# A minibinder at the sheet edge of RusA

The starting design is a 92-residue minibinder that lays its fourth strand alongside a strand of the target, a bacterial crossover junction endodeoxyribonuclease of the RusA family.

Target: MGVGFNPIVLPGNPIPKQRPRLSRYGKAYDPQCKEKKDTQLQLYNQWQCGVLKCAIGIDFKFVFHPPKSWSKKRKAACCEYSHTIPCDVDNLVKFYMDCMNGIVFHDDRQVIDITATKTYAMGDGNTKICLRVFDDE

Starting design: SVRVLVASDEDFIFKLRLEELPGDNSLMRIKISIKRPNPKKGGLNNLTIQDIVAKKDLLRVIKSILRFAADNFDGMEDFRKILEKEVEEFLQ

Modelled complex:
Amino acid sequence: MGVGFNPIVLPGNPIPKQRPRLSRYGKAYDPQCKEKKDTQLQLYNQWQCGVLKCAIGIDFKFVFHPPKSWSKKRKAACCEYSHTIPCDVDNLVKFYMDCMNGIVFHDDRQVIDITATKTYAMGDGNTKICLRVFDDE
Amino acid sequence: SVRVLVASDEDFIFKLRLEELPGDNSLMRIKISIKRPNPKKGGLNNLTIQDIVAKKDLLRVIKSILRFAADNFDGMEDFRKILEKEVEEFLQ
Repeated sequence: MGVGFNPIVLPGNPIPKQRPRLSRYGKAYDPQCKEKKDTQLQLYNQWQCGVLKCAIGIDFKFVFHPPKSWSKKRKAACCEYSHTIPCDVDNLVKFYMDCMNGIVFHDDRQVIDITATKTYAMGDGNTKICLRVFDDE
Repeated sequence: SVRVLVASDEDFIFKLRLEELPGDNSLMRIKISIKRPNPKKGGLNNLTIQDIVAKKDLLRVIKSILRFAADNFDGMEDFRKILEKEVEEFLQ
């Protein structure tokens, strides 16, 4: 049984992991460096428990704001169009776990339990992250 | 309609649930669950992912999730290969 913490709530549409790209000098770089740094700063500000070293569980809820161009009728039923979100859930999980490494937990192997969903909903987009601790050595 | 594939080996249990969306038979709601019934302290023991996927993309998306799972569950690579074949047959 895991121990719960206050949820981390990151504002804005969730960000999926992109693959590295090459610079004009032929060196691989992370095209999402700014998004990662901004996300890490928000994690650091919201997560007050230090870097966990125990087994943990992570529950992700990814909420996207529907496109502004949609009709009022389509926006009112936006959750029915969650399949049109242009990214896969596993890439969302990858981005946020990458950001959490070194801030929330020390090593990806600590993560023993993951749940993840994505949906459209009215309101601002956000990423809700709930941590659970399994303190059983 | 709802279809379910369940597969297991000595170490893992896999469940895939496919549900057609009302009003659009080109789309599927998928739920993938992978569990290690005898938990270990290192690495993933439980994974649950839900998504809505076009039928034409089902195999690609499910394989991506299986790859993610194999990267995070210790010792799942042989089972992943079996699951990909099982899923291919199931989706036919």

All structures and outcomes here are computed, and none has been tested by experiment.

Binder residues 45, 46, 48 and 50 form backbone hydrogen bonds with target I112, I114 and A116. In the binder loop leading into this strand, L44 rests against target residues 112 to 114. The binder's first helix covers a neighbouring target surface: R60 forms a salt bridge with D88, S64 hydrogen-bonds to D90, and F68 lies over D90, V93 and K94. Binder D51 and D74 add salt bridges to target K118 and R109.

Each trial alters the binder and is compared with the incumbent, the best design so far.

## The entry loop and the helix face

Trial 1 combines L44V and R60K, and predicted binding is essentially unchanged. Valine only grazes the target stretch that leucine covered, and lysine does not keep the salt bridge to D88. Neither loss registers, and the starting design stays.

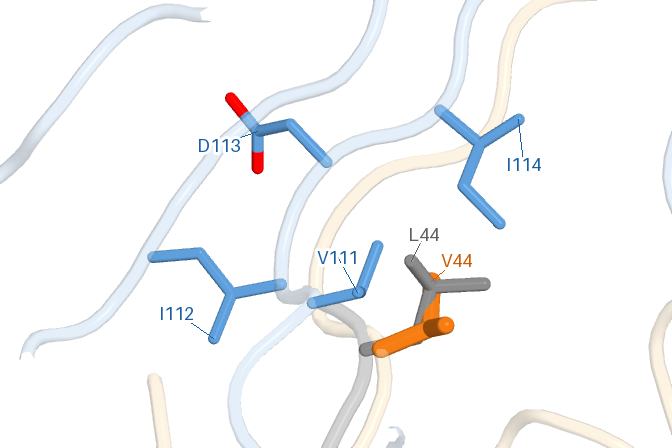
L44V beside target V111 to I114, with the old side chain gray, the new one orange and target residues blue. The close-ups each come from a single predicted structure, whose polar contacts are dashed; some don't hold up in repeat predictions, and the text doesn't count them.

Trial 2 makes R60F, S64K and D74E, and ranks lower. The model cannot place this variant reliably. Phenylalanine cannot pair with target D88, lysine is much longer than the serine that bonded to D90, and glutamate extends the side chain facing R109. Any of these could be responsible.

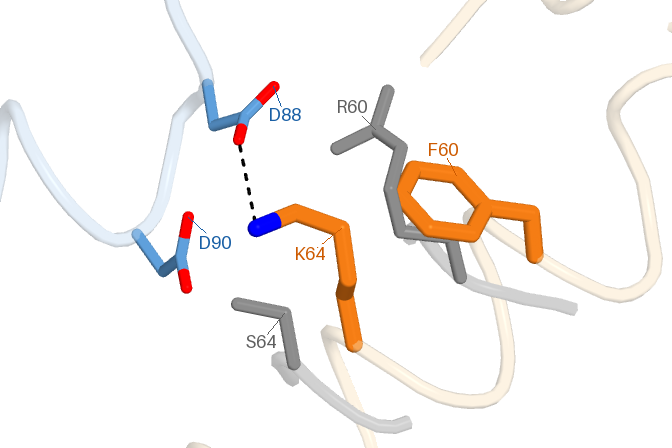
S64K and R60F with target D88 and D90.

With L44F, Q50E and I52L, trial 3 comes out behind in the prediction. Again there is no dependable pose. A rigid ring may fit poorly in leucine's place, but the new charge beside target T117 and the reshaped side chain next to H83 are also candidates.

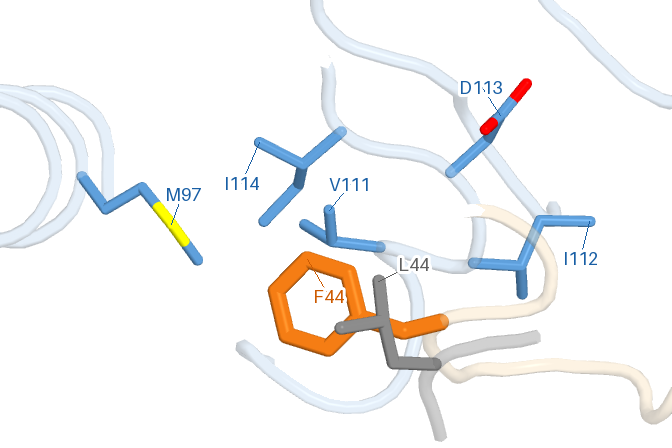
L44F, laid onto the earlier design's pose, near target M97 and V111 to I114.

Trial 4 tries L44M alone, and predicted affinity is lower. Methionine is hydrophobic like leucine, though unbranched and more flexible. In this background, even that modest change leaves the binder's placement uncertain.

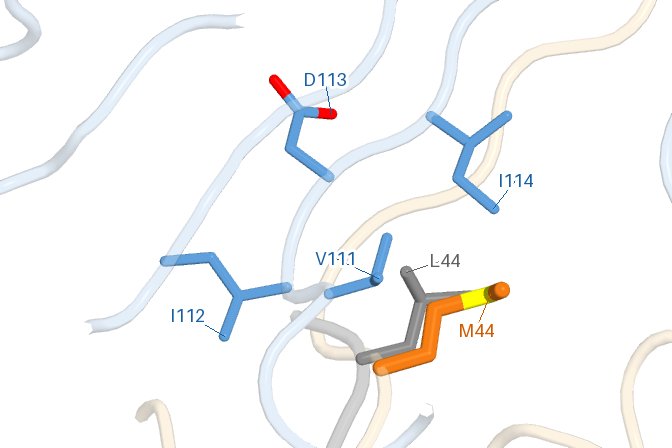
L44M alongside target V111 to I114.

In trial 5, K41L and F68N reduce predicted binding. The loop residue K41 only brushed target R109 and I112, whereas F68 covered part of a target helix. Trading that ring for a small polar amide is the likelier cause, though the changes come together and yield no trustworthy pose.

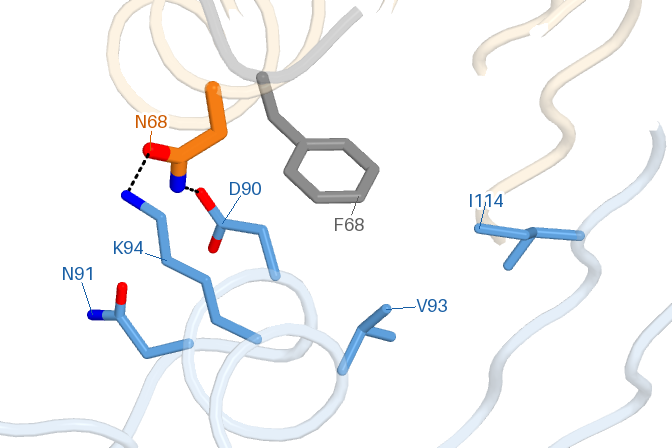
F68N facing target D90, N91, V93, K94 and I114.

Trial 6, L44A, ranks lower. A methyl group offers little cover for target I112 and I114, which may be why the model finds no settled placement. The starting design remains the incumbent.

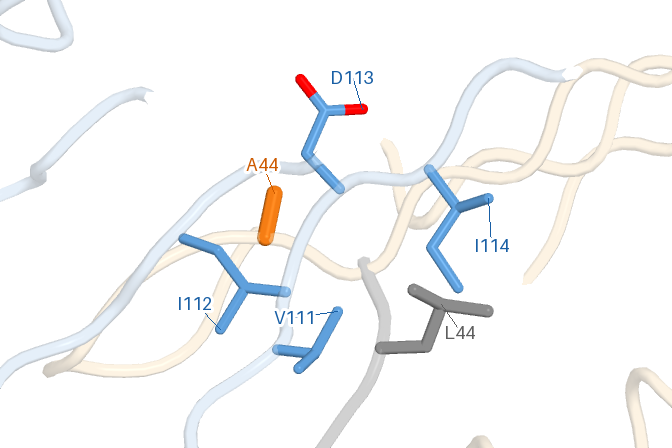
L44A, laid onto the earlier design's pose, beside target V111 to I114.

Trial 7 makes R60M, and predicted affinity is much higher. The salt bridge to target D88 disappears, and methionine makes no lasting contact in its place. The contacts do not explain the gain, but it belongs to this single change, which is carried forward.

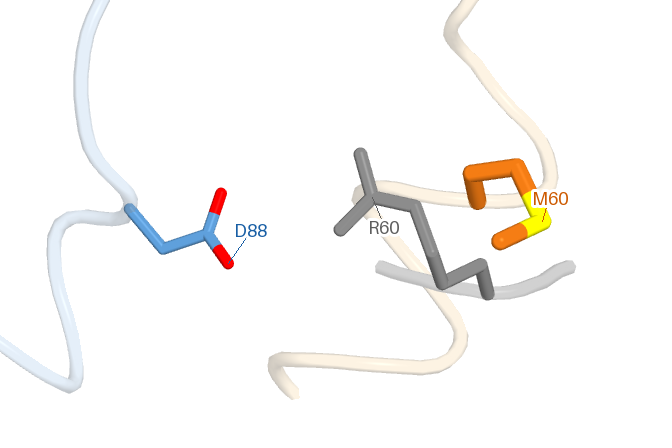
R60M near target D88.

Trial 8 pairs L44M with N45V and comes out ahead in the prediction. M44 nestles against target I112 and I114, while V45 keeps the backbone bond to I112 and adds side-chain contact. Binder Q50 gains a hydrogen bond to T117, although G43 and D74 both let go of target R109. Methionine 44 fared worse in trial 4, so its effect seems to depend on the surrounding sequence. Both changes enter the incumbent.

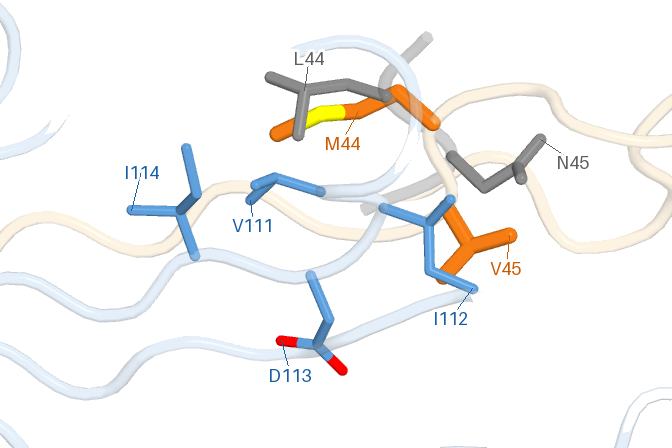
L44M and N45V along target V111 to I114.

## The far end of the strand and its neighbours

Trial 9 introduces I52P and V61I, and predicted binding is sharply reduced. In the incumbent, I52 leans on target Y81, and the helix residue V61 just reaches C87. The variant has no reliable pose. Proline restricts the backbone and lacks an amide hydrogen, so it may distort the strand's end, though the bulkier residue 61 could contribute.

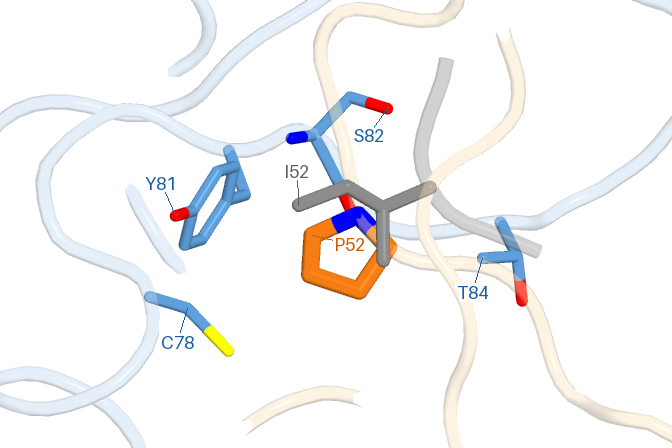
I52P, laid onto the earlier design's pose, among target C78, Y81, S82 and T84.

L21H, Q50I and I52L leave trial 10 about level with the incumbent. Binder positions 21 and 52 both lose their contact with target Y81. Isoleucine 50 cannot make glutamine's side-chain hydrogen bond to T117, but it still lies against that residue and keeps the backbone bonds to A116 and K118.

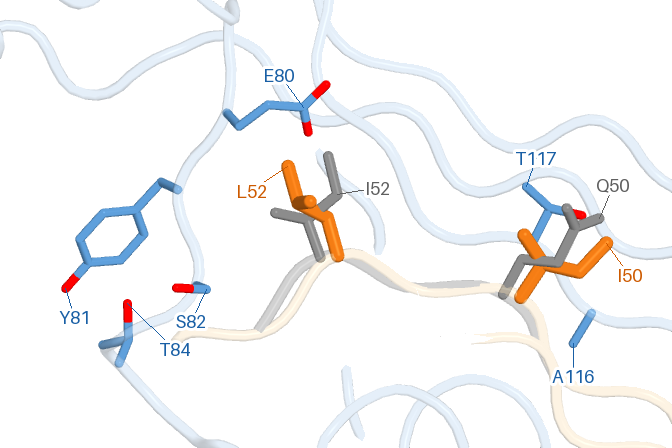
Q50I and I52L with target E80, Y81, S82, T84, A116 and T117.

Trial 11 makes L21F and R29K, with no clear change in predicted affinity. The pose shifts, and neither the loop's phenylalanine nor the third strand's lysine holds on to target Y81. That tyrosine appears to be an optional contact.

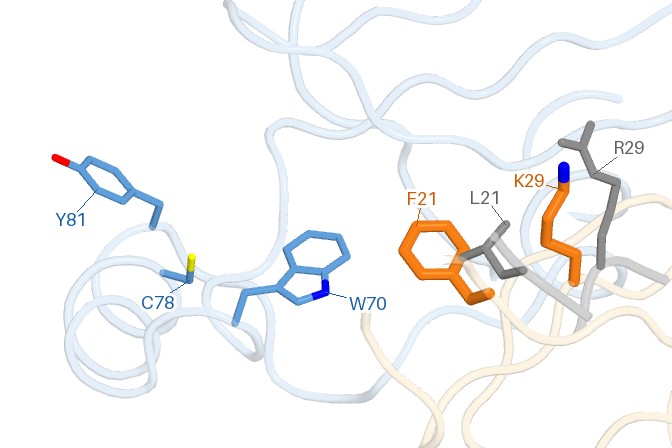
L21F and R29K near target W70, C78 and Y81.

For M28L, in trial 12, the ranking is about the same. This position in the binder's third strand has no persistent target contact with either hydrophobic side chain.

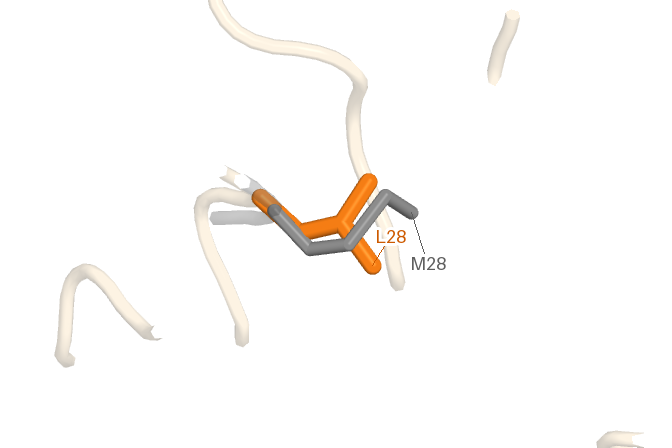
M28L, with no target residue close enough to draw.

## Along the paired strands

Trial 13 combines I34V with the reversion V45N, and predicted binding is unchanged. Position 34, in the third strand, makes no steady contact either way. Asparagine 45 keeps the backbone bond to target I112 but loses valine's packing. Both links to R109 return and M44 reaches D113, while binder N46 loses its hydrogen bond to D113. These exchanges may offset one another, and valine 45 does not look essential.

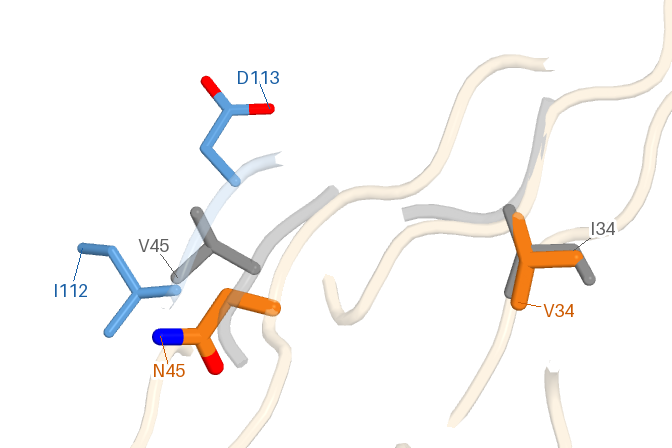
V45N and I34V, with target I112 and D113.

Trial 14, with R29M, G43L and I52T, roughly ties the incumbent. Positions 29 and 52 withdraw from target Y81, and Q50 loses its hydrogen bond to T117. Despite its added bulk, leucine 43 only skims I112, as glycine did.

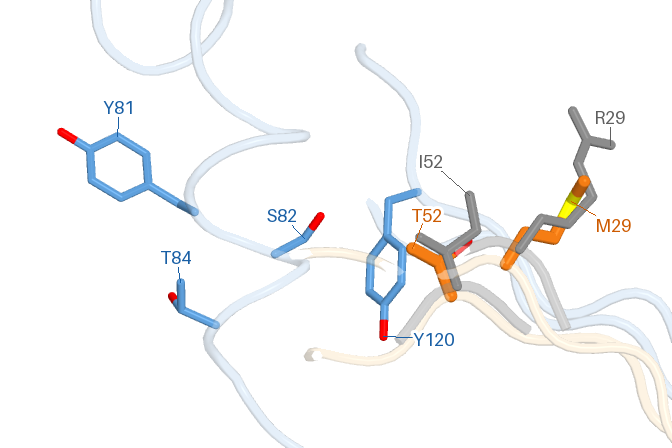
I52T and R29M near target Y81, S82, T84 and Y120.

V45Q in trial 15 makes no real difference to predicted affinity. Glutamine preserves both the backbone bond and the side-chain contact with target I112, so a polar residue can serve here too.

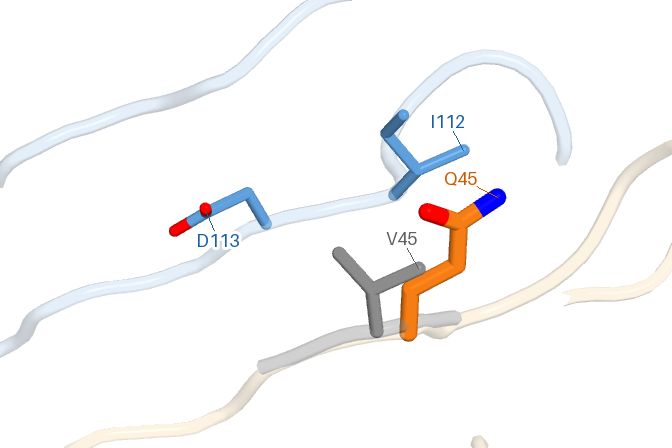
V45Q beside target I112 and D113.

Trial 16 makes Q50S, and the ranking holds steady. Serine drops the hydrogen bond to target T117 but still touches it, and the backbone bonds to A116 and K118 persist. As in trial 10, the main chain seems to do the work. The incumbent is still the design from trial 8.

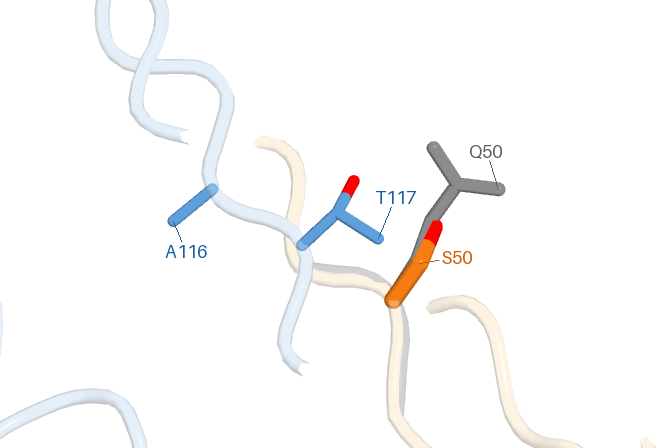
Q50S next to target A116 and T117.

## Where helix and strand meet the target

Trial 17 brings G23N, M60R and N72I, and predicted binding is improved. The pose shifts, R60 restores the salt bridge to target D88, and I72, in the same helix, lightly touches I114. The loop residue N23 makes no steady contact. Since removing arginine helped greatly in trial 7, the salt bridge cannot simply be credited, and the three changes go forward as a group.

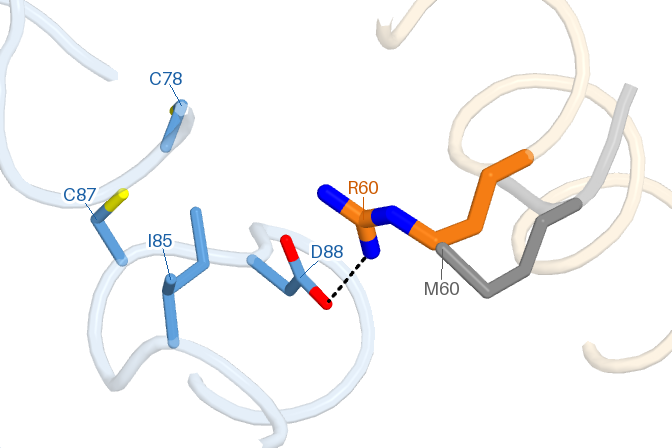
M60R with target C78, I85, C87 and D88.

Trial 18 makes I49F and K56P, and comes out behind in the prediction. Isoleucine touched only target V89, whereas phenylalanine also reaches D90, V93 and A116. Yet binder N46 loses a hydrogen bond to the backbone of I114, and Q50 loses its backbone bond to K118. The ring may be prying the strands apart, although proline 56, in the helix and clear of the target, could also disturb the fit.

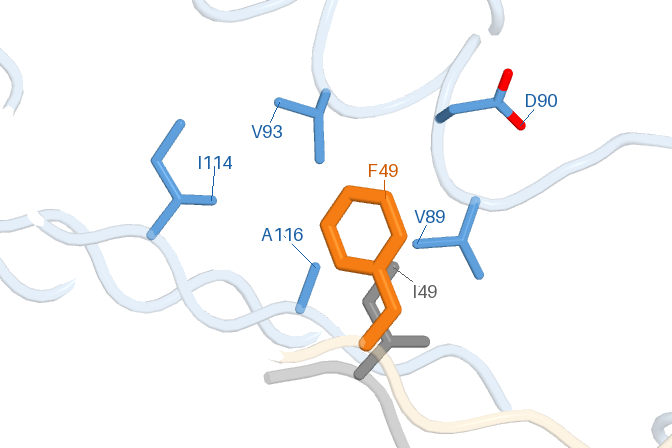
I49F among target V89, D90, V93, I114 and A116.

## What the target asks of a binder

The best design is the one from trial 17, which differs from the start by G23N, L44M, N45V and N72I. It ranks far higher than the start, and its interface is predicted with confidence.

Final design: SVRVLVASDEDFIFKLRLEELPNDNSLMRIKISIKRPNPKKGGMVNLTIQDIVAKKDLLRVIKSILRFAADIFDGMEDFRKILEKEVEEFLQ

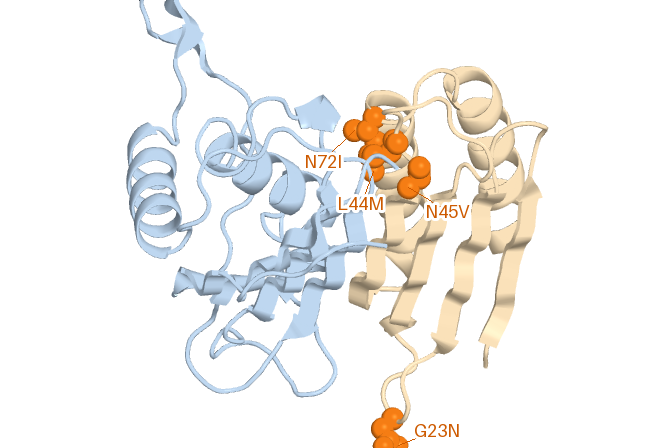
The whole final complex, target pale blue and binder pale orange, with side chains that differ from the start as orange spheres.

The predictions favor a binder strand whose residues 45, 46, 48 and 50 pair through the backbone with target I112, I114, A116 and K118. Side chains at 45 and 50 can vary, and contacts with target Y81 appear dispensable. Position 44 suits a medium-sized hydrophobic residue, with the best choice depending on context. Binder L47 and I49 supply aliphatic contact with target I114 and V89, and D51 supplies a negative charge for K118.

On the helix, the favored design keeps a small hydrogen-bonding serine facing target D90 and an aromatic F68 over V93 and K94, though neither was tested alone. Position 60 can be methionine or arginine depending on the background, so a salt bridge to D88 is optional.

The predictions argue against alanine at 44 and, less certainly because other changes came along, against proline at 52 or 56, phenylalanine at 44, 49 or 60, lysine at 64 and asparagine at 68. Above all, they favor keeping the strands paired over adding side-chain contact at the pairing's expense.